Nanobody mutations against a DUF695 domain-containing protein from Gammaproteobacteria

Target sequence: MLRVILFTGILLITASTHAEKRMEVLRDIINSDQWAVAEGTHNDLPLMIRFRNKLSKDSSISNHPQLIRIYWDYSPHESGMPSTDDSQSMEVFENRLVDALETDLSGVLAAAITTNGYREWVWYCVSTEVFAESLHNMPQETEPYPIEIEAESDPEWDYFFSQVRPE

Starting nanobody, numbered sequentially along the chain: QVQLVESGGGLVQAGGSLRLSCAASGSNSRVLDQGWYRQAPGKQRELVATITAGGIINYADSVKGRFTISRDNAKNTVYLQMNSLKPEDTAVYYCRHEIILRGVRYYYWGQGTQVTVSS

The two are predicted to dock like this:
């Protein structure tokens, strides 16, 4: 009787406490605004990865199972990098999304990858529908943003930790 | 929340058959183009078969004549009938749906289903 209630209550409290603790850690990481830059090459052209260096599987994974990858094609310089104008346009887009998604932890920007005529933003969101609502409601330009969006379930953030983040 | 649910994978001997299914659930969204892709260990994900909103079908050369893509629009489900399976068909198979949300196109991926073809 009392032991059954305690086990059930302990399990629910423990699970809730872990989720709340991870959300608090994630909120602190986002608020710290700490980024690292890794540089490399892809097909002999420069590749740059800007990523949140404080994210870890133990402290960061929370209720954000939806991987959203956003691709923006730009006209590259000979180096494969964007012009100043394209960089500024992409920065405006990124900042609008950050304001729309990170303020209430609807989404987390984990990385931005720039190479060979495109930039990819790596987002983890509570759902694709919430992401789509936020994108729709944020400030727009006269022309649609030149983006292509892929979505998939990645509750362990395997793409970020295994493919994007440098070891 | 849109979820793609793949099923029908498994272990089969060479020459056998499997039928994969991929259903979109929890969506009020219009599903357009649909497709199957696969990824073998150490290889890039490759196209297997696609079907457009208008019903145009495309196959990779390696599966033509053996695989058939079809769909049931009422169920938002796409199928892949795989016949005459070969060990080279061993891979994780992913479905992809093109879905419109709030007027924006999303390429939505399933989590994948393993297909293993033993010799």
């Amino acid at each position: 009787m009392l032991r059954v209630i305690l086990f059930t209550g302990i399990l629910l409290i423990t699970a809730s406490t872990h989720a709340e603790k991870r959300m608090e850690v994630l909120r602190d990481i986002i608020n710290s605004d700490q980024w690292a830059v890794a540089e490399g090459t892809h097909n002999d052209l420069p590749l740059m990865i800007r990523f949140r260096n404080k994210l870890s599987k133990d402290s960061s994974i929370s209720n954000h199972p939806q991987l959203i990858r956003i691709y923006w094609d730009y006209s590259p310089h000979e180096s494969g990098m964007p012009s100043t104008d394209d960089s500024q346009s992409m920065e405006v887009f990124e900042n609008r999304l950050v304001d729309a998604l990170e303020t209430d932890l609807s989404g987390v920007l984990a990385a931005a990858i720039t190479t060979n005529g495109y930039r990819e933003w790596v987002w983890y969101c509570v759902s694709t529908e919430v992401f789509a609502e936020s994108l729709h409601n944020m400030p727009q330009e006269t022309e649609p943003y030149p983006i292509e969006i892929e979505a998939e379930s990645d509750p362990e953030w395997d793409y970020f930790f295994s493919q994007v983040r440098p070891e | 929340q849109v979820q793609l649910v793949e099923s029908g994978g498994g272990l089969v001997q060479a020459g056998g058959s499997l039928r994969l299914s991929c259903a979109a659930s929890g969506s009020n969204s219009r599903v357009l183009d649909q497709g199957w892709y696969r990824q073998a260990p150490g290889k890039q994900r490759e196209l297997v078969a696609t079907i457009t909103a208008g019903g145009i079908i495309n196959y990779a050369d390696s599966v033509k004549g053996r695989f058939t893509i079809s769909r049931d629009n009422a169920k938002n489900t796409v199928y892949l009938q795989m016949n005459s399976l070969k060990p080279e068909d061993t891979a994780v198979y992913y479905c992809r749906h093109e879905i419109i949300l709030r007027g924006v196109r999303y390429y939505y991926w399933g989590q994948g289903t393993q297909v293993t073809v033993s010799s």

All structures and binding effects here are predictions from modelled interfaces, not measurements.

Round 1. With the starting nanobody as the baseline, R102K plus R105N sharply lowers predicted affinity. In the binder's CDR3, R102 rests against target helix residues A132 and H136 and forms a salt bridge with E133, while R105 only grazes target I149. The variant has no reliable pose, so its contacts cannot be read. Lysine keeps the charge but may not reproduce arginine's geometry, though either mutation could be responsible.

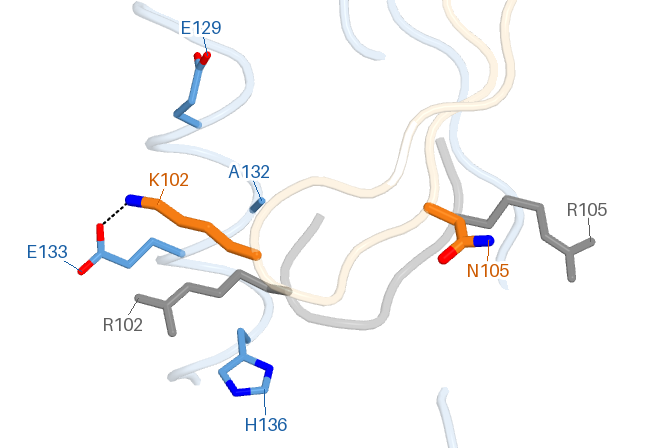
R102K and R105N near target E129, A132, E133 and H136, with old side chains gray, new ones orange and target residues blue. Only one of the repeated predictions is pictured each time, with dashes for its possible hydrogen bonds; the discussion ignores those that don't recur across predictions.

Round 2. The A53S and Y108M pair seems to help predicted binding. Binder position 53, in CDR2, has no consistent target contact either way. In CDR3, Y108 hydrogen bonds to target Q66 and T128 and lies against T128 and A151, whereas methionine keeps only the A151 contact. The contacts do not explain the gain, but both mutations enter the baseline.

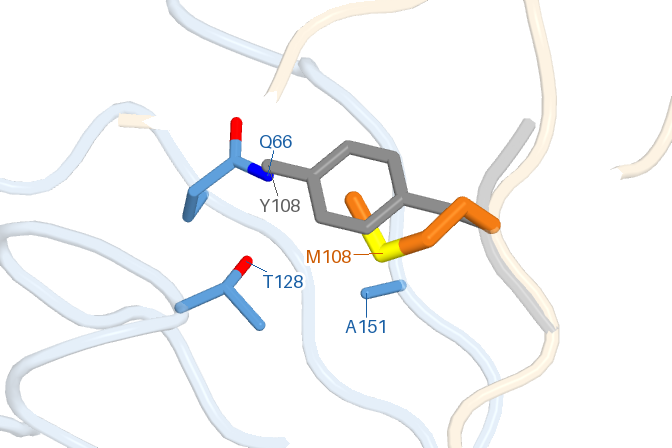
Y108M beside target Q66, T128 and A151.

Round 3. For Y106N with Y107E, the computed call is strongly unfavorable, and no dependable pose emerges. Binder Y106 normally sits between the target's helix (T128, F131, A132) and strand residue I149. Its CDR3 neighbor Y107 pairs its backbone with target I149 and A151 and lays its ring on E148 and E150. Asparagine probably covers the largely nonpolar patch poorly, and glutamate may be repelled by the acidic strand.

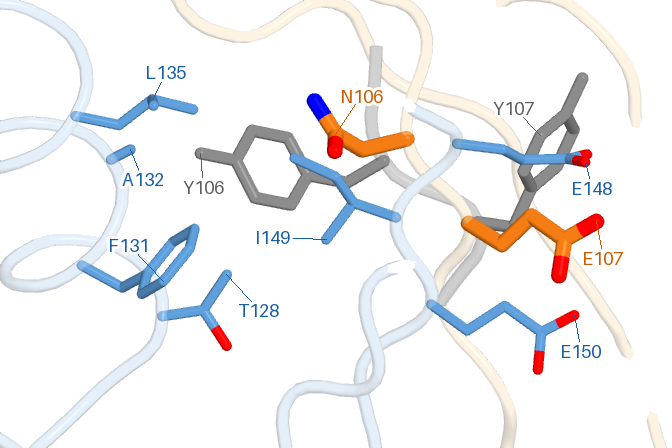
Y106N and Y107E, overlaid on the earlier pose, with target T128, F131, A132, E148, I149 and E150.

Round 4. Against the baseline, R102S with Y106R greatly reduces modelled affinity and leaves the binding pose uncertain. Serine cannot replace binder R102's salt bridge to target E133, and may miss its hydrogen bond to H136 too. Arginine at 106 would bring a charge to target F131 and I149, a plausible penalty, although the pair does not separate the two effects.

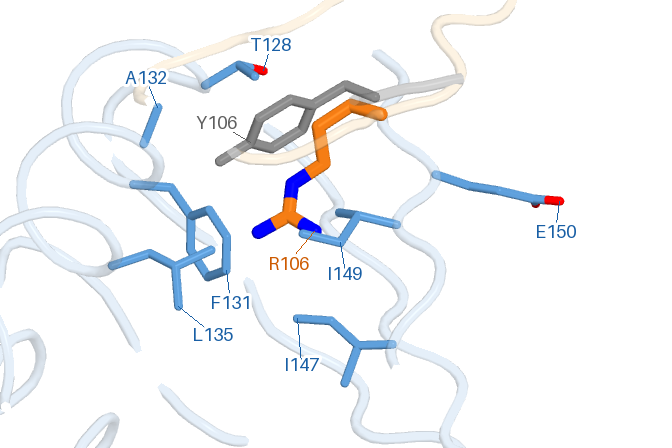
Y106R, overlaid on the earlier pose, among target T128, F131, A132, L135 and I149.

Round 5. Combining V104P and Y106H appears to hurt predicted binding badly, with no trustworthy pose to inspect. Binder V104, also in CDR3, makes a hydrophobic contact with target helix residue L135, and proline could distort the loop there. Histidine keeps a ring at 106, but a smaller, more polar one that may suit target F131 and I149 less well.

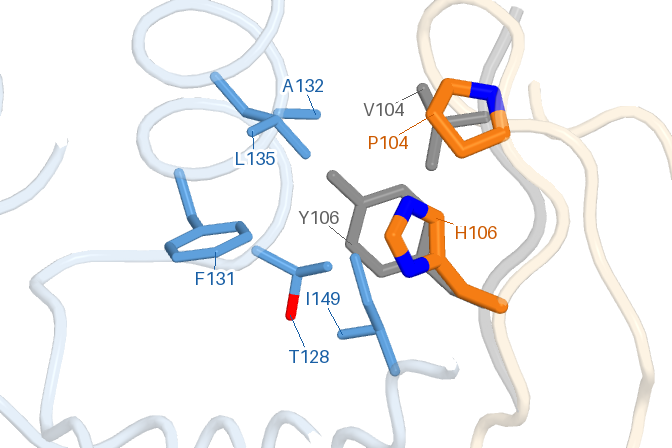
Y106H and V104P, overlaid on the earlier pose, near target T128, F131, A132, L135 and I149.

Round 6. The prediction for R102K with Y106K is very unfavorable, and the complex again fails to settle. Lysine at binder 102 could in principle still pair with target E133, but lysine at 106 puts a charge where tyrosine covered nonpolar surface. The polar replacements at 106 so far suggest a need for hydrophobic packing, with the caveat that each comes with another mutation.

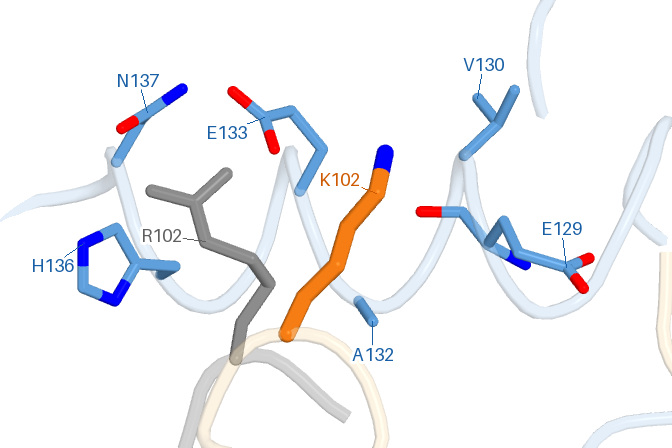
R102K, overlaid on the earlier pose, beside target E129, A132, E133 and H136.

Round 7. L101M with Y107I keeps predicted affinity at about baseline. In CDR3, binder L101 leans on target T128 and A132, and methionine holds these while also reaching E129. Isoleucine at 107 gives up tyrosine's contact with target E148 but retains E150 and the backbone hydrogen bonds to I149 and A151. That suggests the backbone matters more here than the ring. Neither mutation is kept.

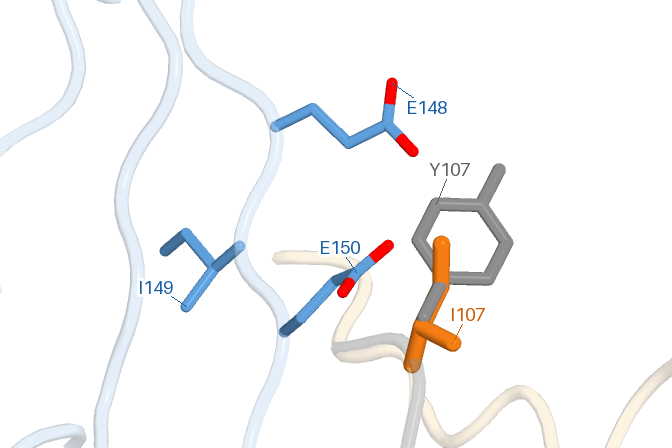
Y107I along target E148, I149 and E150.

Round 8. The V31I and Y106L combination seems to help predicted binding a great deal, and both mutations join the baseline. Binder position 31, in CDR1, has no stable target contact before or after. Leucine at 106 keeps target T128 and I149 but lets go of F131 and A132. Nearby, binder L101, R102 and V104 gain packing against target E129, E133 and A132 respectively, while R102 leaves H136 and M108 leaves A151. A compact hydrophobic residue may let the loop seat better, though an indirect effect of V31I cannot be excluded.

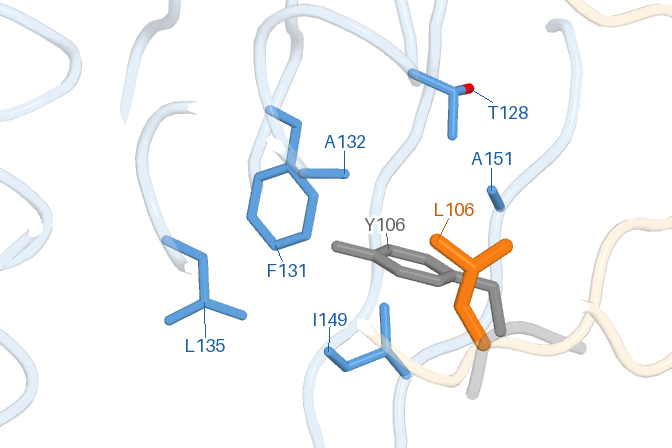
Y106L among target T128, F131, A132, L135, I149 and A151.

Round 9. For G103L with Y107F, the modelled effect on binding is unfavorable. Binder G103, in CDR3, only brushes target H136, and leucine makes fuller contact with it. F107 preserves the backbone pairing with target I149 and A151, and binder R105 gains a salt bridge to E148. These added contacts do not account for the decline. One possibility is that the loop needs glycine's flexibility at 103.

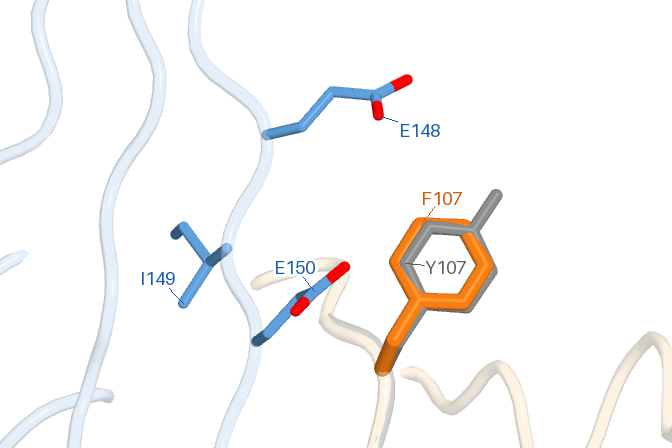
Y107F next to target E148, I149 and E150.

Round 10. Relative to the baseline, R102G with M108Y raises predicted affinity, and both are carried forward. Glycine at binder 102 gives up the salt bridge to target E133 and only skims A132 and H136. Where M108 lay against target T128, the restored tyrosine also covers A151 and E152 and hydrogen bonds to Q66. Binder Q1 gains a hydrogen bond to target T128, and V2 settles against it. The salt bridge therefore looks dispensable here. Tyrosine's contacts may contribute, but round 2 improved while removing it, so it cannot take sole credit.

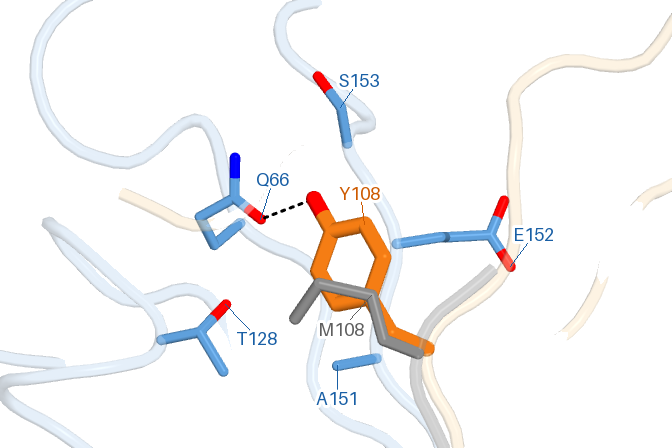
M108Y with target Q66, T128, A151, E152 and S153.

Round 11. L106F together with Y108P looks to hurt predicted binding severely. Phenylalanine at binder 106 keeps target I149 and trades T128 for F131 and A132. Proline at 108 loses the Q66 hydrogen bond and retains only a faint touch on A151. Binder Y107 and W109 gain packing on target E148 and E150, while V2 comes off T128. Proline is a likely culprit, since it removes the ring and constrains the backbone between two strand-pairing residues, but F106 may share the blame.

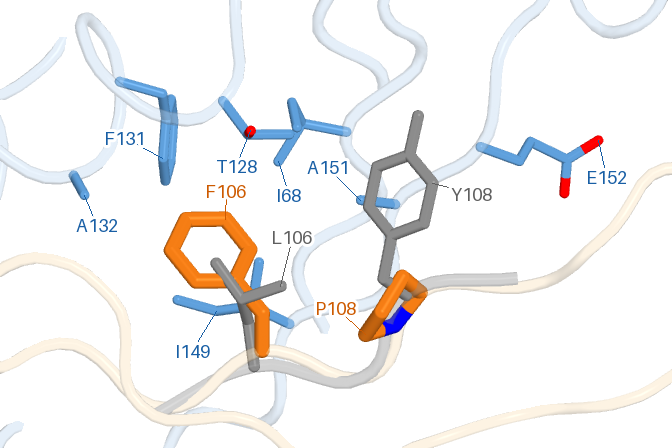
L106F and Y108P near target T128, F131, A132, I149, A151 and E152.

Round 12. The computed verdict on S27G with Y107M is neutral, so the baseline stays. Binder position 27, in CDR1, is only marginally in contact with target E129 as either residue. M107 reproduces tyrosine's packing on target E150 and its backbone bonds to I149 and A151, although binder V2 loses T128. As in round 7, an aromatic ring at 107 appears optional.

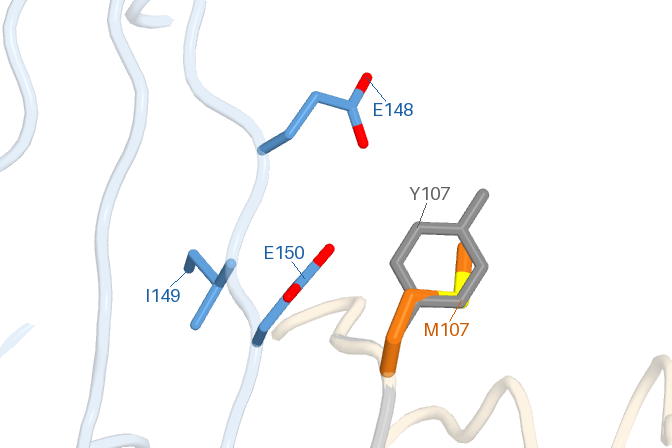
Y107M alongside target E148, I149 and E150.

Round 13. Compared with the baseline, L101G plus Y108L lowers predicted affinity substantially. Binder L101 covers target T128, E129 and A132, while glycine hardly reaches A132. Leucine at 108 holds target A151 but loses Q66, T128 and E152. In the binder framework, Q1 loses hydrogen bonds to target T128 and E129, and Q111 loses its bond to the S153 backbone. New packing by binder Y107 and W109 on target E148 and E150 apparently cannot offset the thinner coverage of the helix.

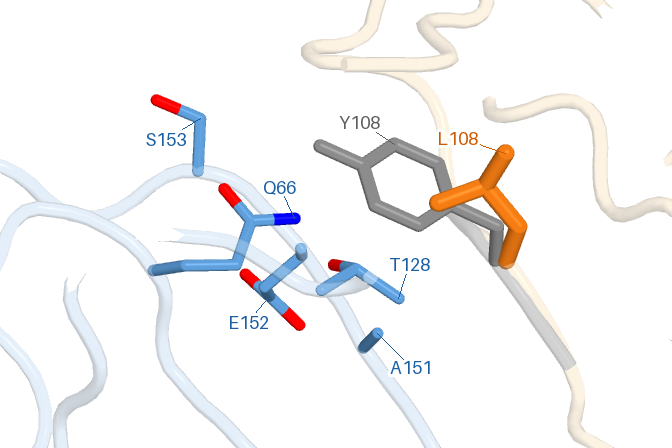
Y108L facing target Q66, T128, A151, E152 and S153.

Round 14. The L101Y and Y108F pairing seems to hurt considerably in the predictions. Tyrosine at binder 101 touches and hydrogen bonds to target E129 but abandons T128 and A132. F108 keeps target T128 and A151, loses E152, and has no hydroxyl for Q66. Binder L106 picks up F131, but Q1 and V2 lose their backbone hydrogen bonds to E129, and V2 leaves T128. The bulkier 101 may displace the binder's N-terminus, so the drop cannot be pinned on the missing hydroxyl alone.

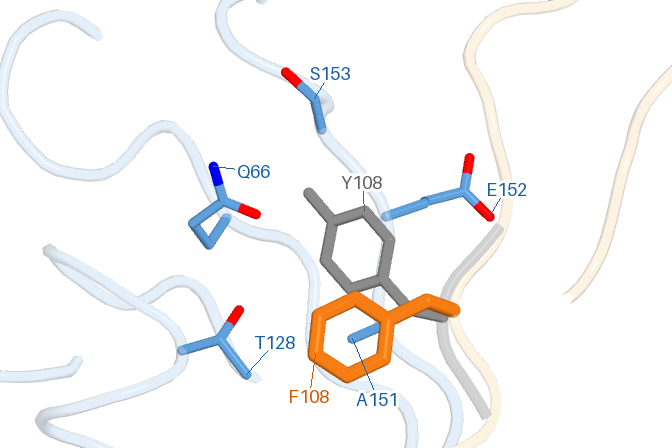
Y108F close to target Q66, T128, A151, E152 and S153.

Round 15. For G26D with V104L, the predicted effect is unfavorable. Binder G26, in CDR1, lightly touches target E129, while aspartate makes no lasting contact, perhaps because like charges repel. Leucine at 104 keeps target A132 and L135 and swaps H136 for F131 and I149, and binder V2 loses T128. The larger side chain could crowd the space beside binder L106, but either mutation may be at fault.

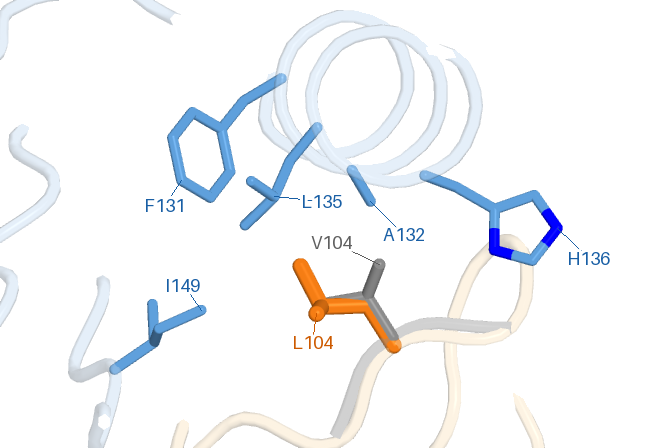
V104L amid target F131, A132, L135, H136 and I149.

The best design overall comes from round 10. It carries V31I, A53S, R102G and Y106L, with position 108 back at tyrosine, and is predicted to bind far better than the start, with a confidently modelled interface.

Final sequence: QVQLVESGGGLVQAGGSLRLSCAASGSNSRILDQGWYRQAPGKQRELVATITSGGIINYADSVKGRFTISRDNAKNTVYLQMNSLKPEDTAVYYCRHEIILGGVRLYYWGQGTQVTVSS

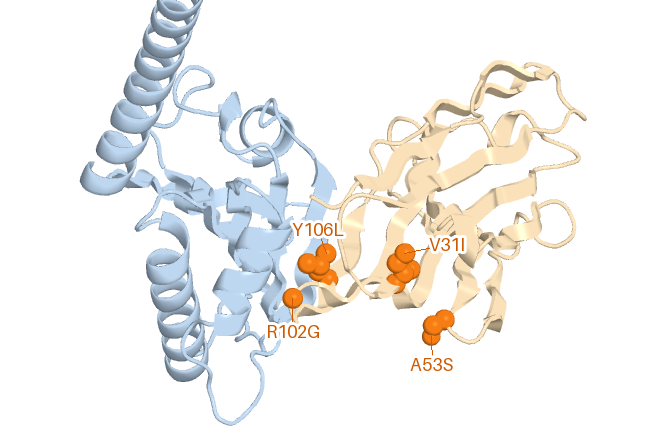
The whole final complex, with the target pale blue, the binder pale orange and side chains that differ from the start as orange spheres.

The predictions favor a binder that pairs with the target's strand while covering the adjacent helix. Binder Y107 and W109 supply backbone hydrogen bonds to target I149 and A151, and 107 tolerates isoleucine or methionine. Against the helix, the preferred side chains are aliphatic: leucine or methionine at 101, valine at 104, and leucine at 106, where it spans target T128 and I149. Tyrosine at 108 offers both packing and a hydrogen bond to target Q66, although methionine also appears in improved designs. Binder Q1 and V2 hold target T128 and E129, Q111 reaches S153, and 102 can be glycine without any salt bridge.

Since every mutation is tested in a pair, the cautions are inferences. The predictions argue against polar or charged residues at binder 106, glycine or tyrosine at 101, proline at 104 or 108, extra bulk at 103 or 104, and acidic side chains facing the target's glutamates.